A methionine on a strand of Protein GrpE from Ferrovum lay at the heart of the target site, with aliphatic and polar side chains around it and acidic residues in nearby loops. The binder was a helical miniprotein of 68 residues. All structures and binding effects described here, however plausible, were computed rather than measured.

Target sequence: MSTSEPIDSSFSNSENPSPASADSAPALSPPEDWQAALTQAEEALRTKDDECLRLRADMENLRKRTATELSQARKFALESFAGELLAVMDSLEAAQQVKEASLDSYRNGVELTARQLTSVFDKFHIQAIHPEGQRFDPNRHQAIASLEHDEIPAQNVISVMQKGFILHERVLRPALVTVSKGKAGSPS

Starting binder sequence: SRRSRRRQEEIKRAALELAENIQPYISNPAQRERFRRFLRKTFPGIDERDVEEVVAYARRLARRLARR

This is the structural model for those sequences.
Amino acid sequence: MSTSEPIDSSFSNSENPSPASADSAPALSPPEDWQAALTQAEEALRTKDDECLRLRADMENLRKRTATELSQARKFALESFAGELLAVMDSLEAAQQVKEASLDSYRNGVELTARQLTSVFDKFHIQAIHPEGQRFDPNRHQAIASLEHDEIPAQNVISVMQKGFILHERVLRPALVTVSKGKAGSPS
Amino acid sequence: SRRSRRRQEEIKRAALELAENIQPYISNPAQRERFRRFLRKTFPGIDERDVEEVVAYARRLARRLARR
């Protein structure tokens, strides 16, 4: 096999203007190699330092932008909710100005308006807490009285004096409830 | 009967005591009707006459406190 796919041999030989003729041969001592490696390492370090400075500047710009966006979100957080409430206010004002309407007409207007308000609450993730027949939950309910009850088991809600409300997972106000002690003479 | 009357008196007393402790806000007719429903549900055997007495009592308490 003098195969020789000859092309490459000339490639390697013609580059023999090799550095060796420009440098002293014994100068391949470790000091010269290490100086070149040290210089490359120092340049790489400077490049990394510049990248770090660049990233720090980018992080500071992001921090400032995020602070501005958060400030704007806080400032206008109520705008959307308040805007949706305007329709409810308009419905109430219209109902107040009706002078000759039947009781049924007023009842229907009130029901429609209440549905509008419930829809606004749903849109903004405000849910009612109305725990009739449920177990008392101290995170969402406030007991205003504890009473004996023949039918409702101990530590369950008898009745709701005032609905509570929750926004996402945060209780805006607890439901005000009465809680059963169970039947008279029952062990607690 | 005498036993039934005694039970009704016990229910009424408990309802009056509850109204005194919670001092409900019942300034308008709709709030008063909501409070009546609350009383009937809290005390299933309560007499309707007694419901009205408890409501009247709660109204007097609310007016006294509002003047302070």
């Amino acid at each position: 096999m003098s195969t020789s796919e000859p092309i490459d041999s000339s490639f390697s030989n013609s580059e023999n203007p090799s550095p060796a003729s420009a440098d002293s041969a014994p100068a391949l001592s470790p000091p010269e190699d290490w100086q070149a490696a040290l210089t490359q390492a120092e340049e790489a370090l400077r490049t990394k330092d510049d990248e770090c400075l660049r990233l720090r500047a980018d992080m500071e710009n992001l921090r400032k932008r995020t602070a501005t966006e958060l400030s704007q979100a806080r400032k206008f957080a109520l705008e959307s909710f308040a805007g949706e409430l305007l329709a409810v206010m308009d419905s109430l004002e219209a109902a107040q100005q009706v002078k000759e309407a039947s009781l049924d007409s007023y009842r229907n207007g009130v029901e429609l308006t209440a549905r509008q308000l419930t829809s606004v609450f749903d849109k903004f993730h405000i849910q009612a807490i109305h725990p009739e027949g449920q177990r008392f939950d101290p995170n969402r309910h406030q007991a205003i009285a504890s009473l004996e009850h023949d039918e409702i088991p101990a530590q369950n809600v008898i009745s709701v004096m005032q609905k509570g409300f929750i926004l996402h997972e945060r209780v805006l106000r607890p439901a005000l409830v009465t809680v059963s002690k169970g039947k008279a003479g029952s062990p607690s | 009967s005498r036993r039934s009357r005694r039970r009704q008196e016990e229910i009424k007393r408990a309802a009056l005591e509850l109204a005194e402790n919670i001092q409900p806000y019942i300034s308008n007719p709709a709030q008063r009707e909501r409070f009546r429903r609350f009383l009937r549900k809290t005390f299933p055997g309560i007499d309707e006459r007694d419901v009205e007495e408890v409501v009247a009592y709660a109204r007097r308490l609310a007016r006294r406190l509002a003047r302070r």

Residues numbered above 100 belong to the target, and the rest to the binder. At the start, the binder's Ile22, Phe35 and Phe38 gathered around that methionine, Met161. Phe43 and Pro44 met Leu147 and His149, while Arg7 and Lys41 formed salt bridges with Asp150 and Glu132.

In round 1, the F38V variant was predicted to perform better than the starting design. On helix 2, Phe38 had covered the target's Ser159, Val160, Met161 and Thr178, whereas valine kept only Ser159 and Met161. Ile22 lost Ile144, but Leu18 gained Ile144 and Thr178, and Asn21 hydrogen-bonded to the Ile144 backbone. The smaller side chain perhaps let helix 1 settle closer. This variant became the current lead.

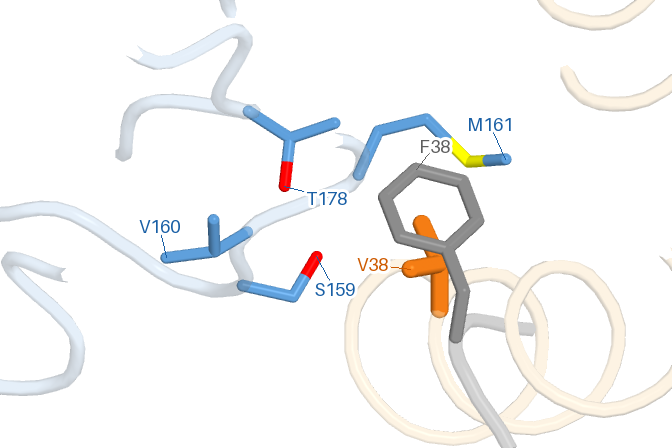
F38V, with the old side chain gray, the new one orange, and the target's Ser159, Val160, Met161 and Thr178 blue. Only one of the repeated predictions is pictured each time, with dashes for its possible hydrogen bonds; some don't hold up in repeat predictions, and the text doesn't count them.

Round 2 tried Y25H, which rendered the binder less potent, by prediction, than the current lead. Tyr25 on helix 1 had rested against Gln162 and Leu176, while histidine only grazed Gln162. The smaller, more polar ring probably covered this patch too poorly, and tyrosine stayed.

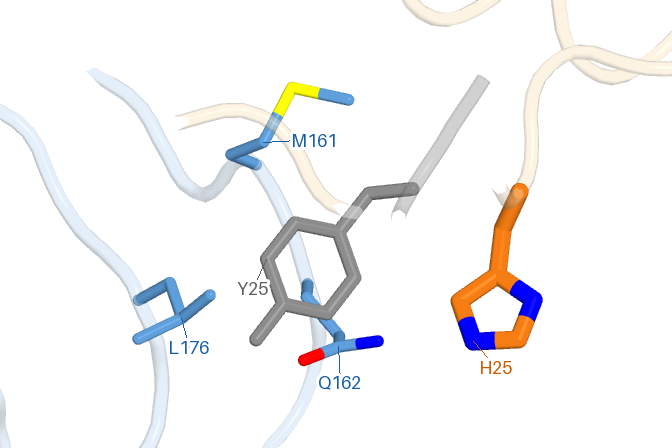
Y25H beside the target's Met161, Gln162 and Leu176.

Under Y25K+R34M in round 3, predicted affinity went down sharply. Tyr25 had contacted Gln162 and Leu176, and Arg34 on helix 2 had brushed Met161, but the variant could not be placed reliably on the target. A charge near Leu176 may have been unwelcome, although neither replacement was tested alone. Both were dropped.

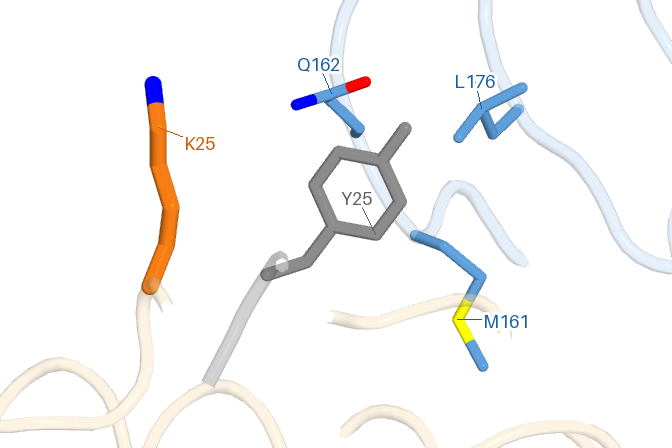
Y25K with the target's Met161, Gln162 and Leu176.

The computed binding call for Y25L+R34H in round 4 was a gain. Leu25 kept Gln162 and traded Leu176 for Met161. His34 lay against Met161, which arginine had only skimmed, and hydrogen-bonded to the backbone of Val160 and Met161. Together these changes apparently outweighed losing the Asn21 bond to Ile144 and the Val38 contact with Ser159. Both were carried forward.

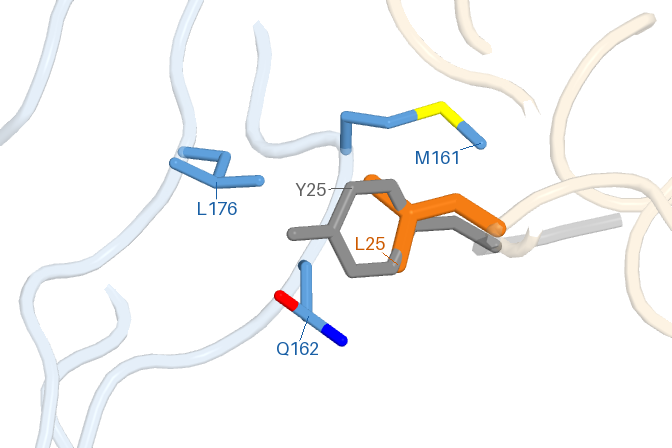
Y25L near the target's Met161, Gln162 and Leu176.

In round 5, the binder carrying I22E was predicted to underperform the current lead by a wide margin. Ile22 on helix 1 had leaned on Met161, and with glutamate no dependable bound arrangement emerged. Burying a carboxylate against a nonpolar side chain was the likely cost, and isoleucine remained.

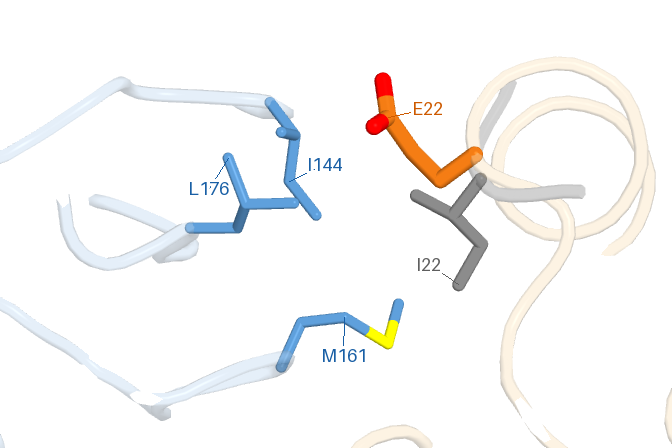
I22E among the target's Ile144, Met161 and Leu176.

The T42S+R64E variant of round 6 performed better than the current lead in modelled binding, and replaced it. Thr42 on helix 2 had touched Leu147 and Thr178 and hydrogen-bonded to Ser159 and Thr178. Serine kept only the contact and bond with Thr178. Position 64, on helix 3, had no lasting target contact before or after, so the contacts did not explain the gain.

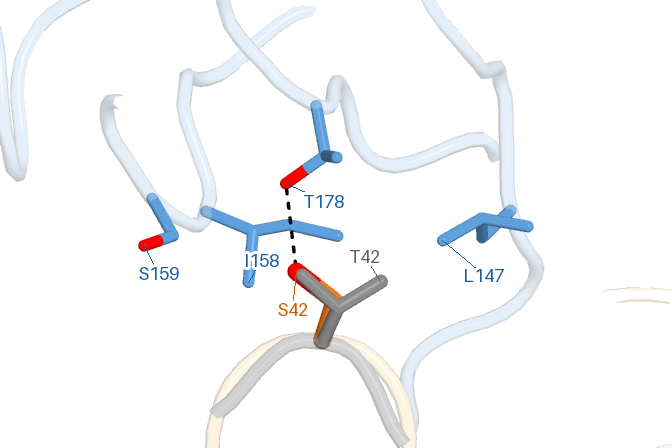
T42S with the target's Leu147, Ile158, Ser159 and Thr178.

In round 7, A14E left the binder about as potent as the current lead in the prediction. Ala14 on helix 1 had made no consistent contact, and glutamate just reached Leu147. The position seemed peripheral enough to tolerate a charge, but the replacement was not kept.

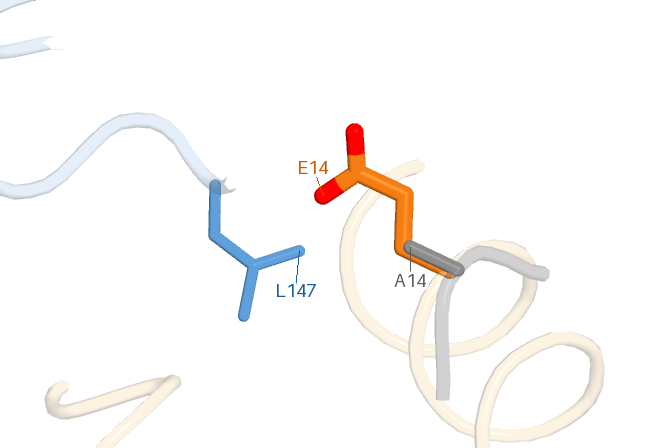
A14E near the target's Leu147.

Under Q31W+F43M in round 8, expected affinity went down. Trp31 on helix 2 only brushed Met161, as glutamine had, and Met43 in the following loop met Leu147, as phenylalanine had. Elsewhere Leu18 gained Met161, but Leu25 lost Gln162 and His34 no longer lay snugly against Met161. That rearrangement may have caused the loss, and the pair was discarded.

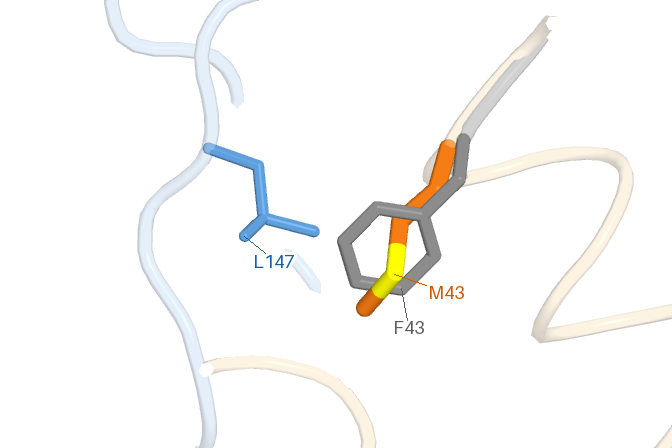
F43M beside the target's Leu147.

For I22F+H34Y+F43W in round 9, the predicted binding call was a large loss. Phe22 reached beyond Met161 to Ile144 and Leu176, Trp43 retained Leu147, and Ser42 gained a hydrogen bond to Ser159. Tyr34 still touched Met161 and bonded to the Val160 backbone, but lost the bond to the Met161 backbone. Three larger side chains may have crowded the interface despite the added contacts. None was retained.

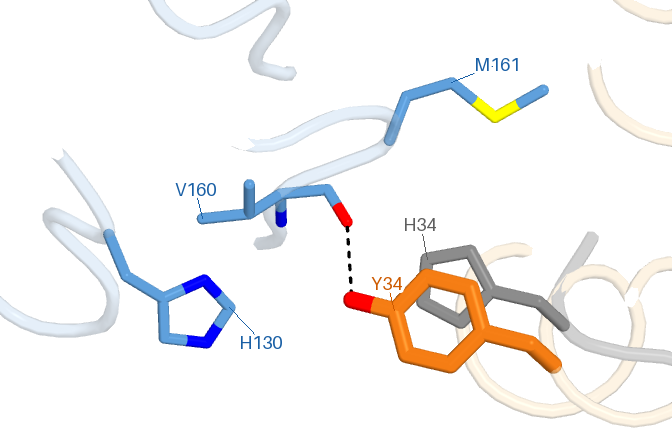
H34Y with the target's His130, Val160 and Met161.

Round 10 produced a binder carrying N21I+L25Y+I26Y, which underperformed the current lead in computed binding. Ile21 engaged Ile144 more fully than asparagine had, and loop position 26 stayed at the fringe of Met161. Tyr25 hydrogen-bonded to Gln162 and regained Leu176 but left Met161. Uncovering the methionine was one possible cause, and the lead stood.

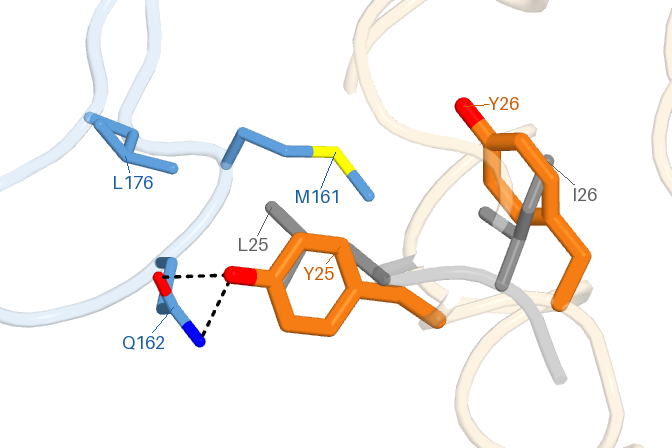
L25Y+I26Y beside the target's Met161, Gln162 and Leu176.

In round 11, the R7N+L18F variant was predicted to perform far worse than the current lead. On helix 1, Arg7 had by then only grazed Glu148, while Leu18 had sat against Ile144. The variant had no trustworthy placement and was set aside. A ring might not have fitted at position 18, though the lost positive charge could also have mattered.

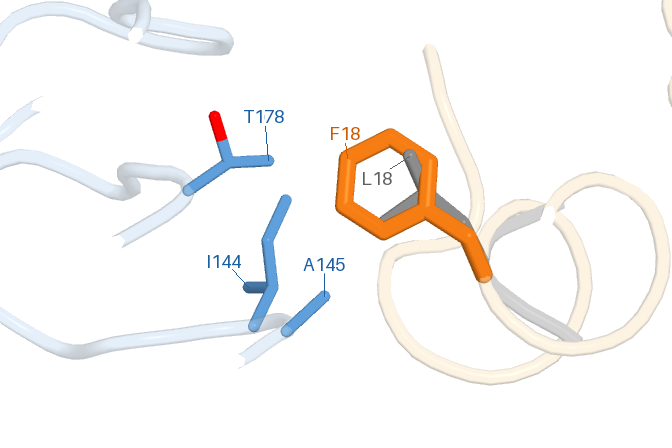
L18F, laid onto the earlier design's pose, with the target's Ile144, Ala145 and Thr178.

N21E+L25A+K41R, in round 12, was expected to make the binder less potent than the current lead. Glu21, like asparagine, hardly reached Ile144. Arg41 on helix 2 preserved lysine's contacts, including the Glu132 salt bridge, and added a hydrogen bond to the Ile158 backbone. Ala25, however, lost Gln162 and nearly lost Met161, which suggested that a methyl group was too short there. The lead was unchanged.

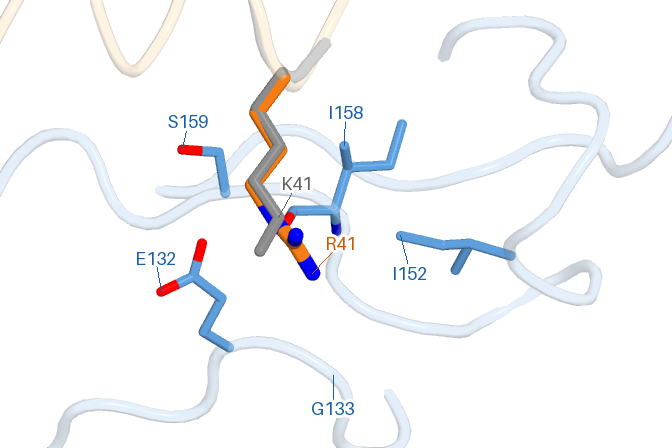
K41R near the target's Glu132, Ile158 and Ser159.

Under N21R+Q23A+G45K in round 13, predicted affinity went up. Where asparagine had made only glancing contact, Arg21 lay along Ile144 and hydrogen-bonded to its backbone. Lys45 formed a salt bridge with Asp150 from a previously unengaged loop position, while position 23 remained without a stable contact. Long, basic side chains plausibly suited these target loops, though no single replacement could be credited. All three entered the current lead.

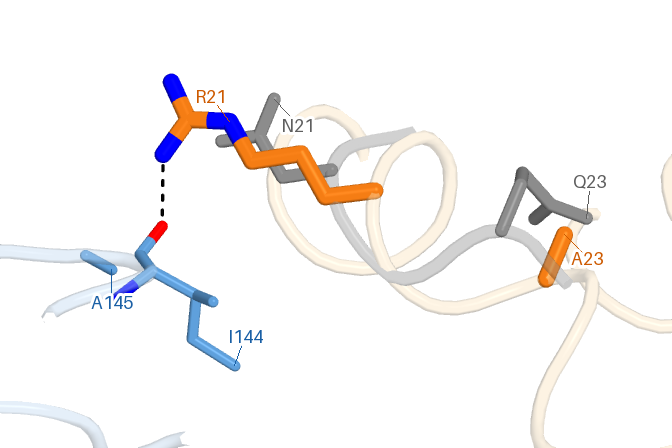
N21R+Q23A with the target's Ile144 and Ala145.

The modelled binding call for R21F+V38M in round 14 was a heavy loss. Phe21 touched Ile144, but its ring could not supply arginine's hydrogen bond. Met38 kept valine's partners, Ser159 and Met161. Leu25 lost Met161, although Lys41 drew against Glu132 and Ser42 bonded to Ser159. The missing bond or the extra bulk could have been responsible, and neither replacement was kept.

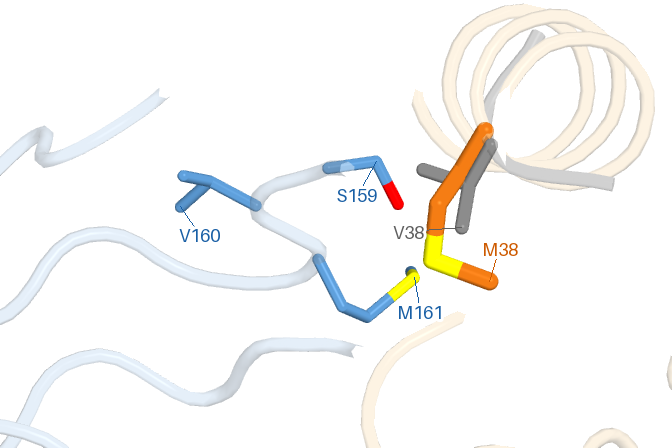
V38M beside the target's Ser159, Val160 and Met161.

In round 15, the binder carrying R21K+L25V roughly matched the current lead in predicted binding. Lys21 reproduced arginine's contact and backbone bond with Ile144, and Val25 met Met161 and Gln162 as leucine had. Conserving the chemistry seemed sufficient at both positions, and the lead stayed as it was.

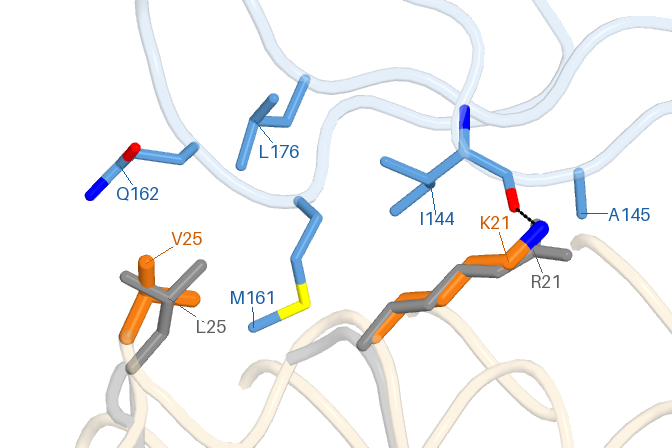
R21K+L25V with the target's Ile144, Met161 and Gln162.

The L18V+R21V+V38Y variant of round 16 was computed to perform far worse than the current lead. Val18 and Val21 both touched Ile144, but the former lost Thr178 and the latter the backbone bond. Tyr38 added Val160 and a hydrogen bond to Thr178. Meanwhile Leu25 left Met161, His34 lost its bond to Val160, and Lys41 its backbone bond to His149. The large ring may have wedged its neighbours away, and the variant was dropped.

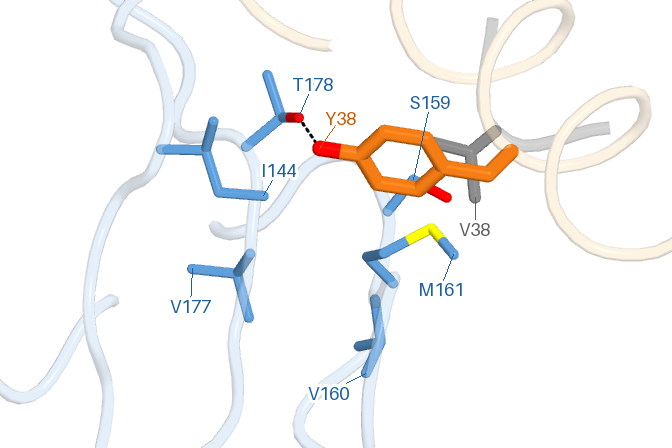
V38Y among the target's Ser159, Val160, Met161 and Thr178.

The best design overall came from round 13 and carried N21R+Q23A+Y25L+R34H+F38V+T42S+G45K+R64E. It was predicted to bind far better than the starting design, with a confidently modelled interface.

Final binder sequence: SRRSRRRQEEIKRAALELAERIAPLISNPAQREHFRRVLRKSFPKIDERDVEEVVAYARRLARELARR

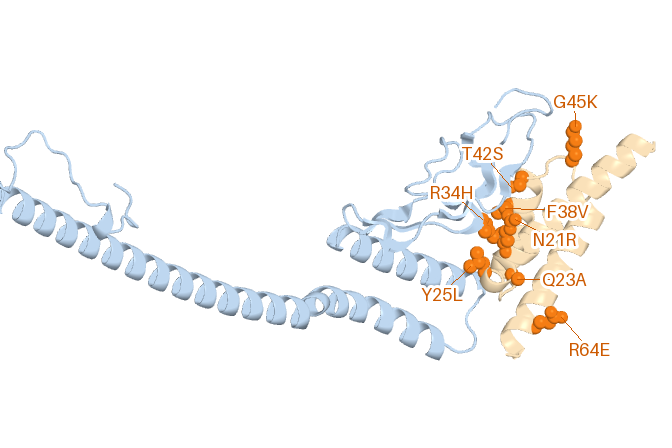
The whole final complex, with the target pale blue, the binder pale orange, and side chains that differ from the start as orange spheres.

For this target, the predictions favored a compact nonpolar collar around Met161, formed by the binder's Ile22, Phe35, leucine or valine at 25, and a small valine at 38. His34 joined it with hydrogen bonds to the target's strand backbone. At the target's Ile144, they favored Leu18 and a long hydrogen-bond donor, arginine or lysine, at 21. Ser42 bonded to Thr178, Phe43 and Pro44 covered Leu147 and His149, and Lys41 and Lys45 paired with the acidic Glu132 and Asp150.

Single replacements in the predictions argued against glutamate at binder position 22, histidine at 25 and phenylalanine at 38. With less certainty, since the changes came in groups, they also discouraged larger rings at 18, 22 and 34, methionine or tyrosine at 38, nonpolar residues at 21, and a charged or very short side chain at 25.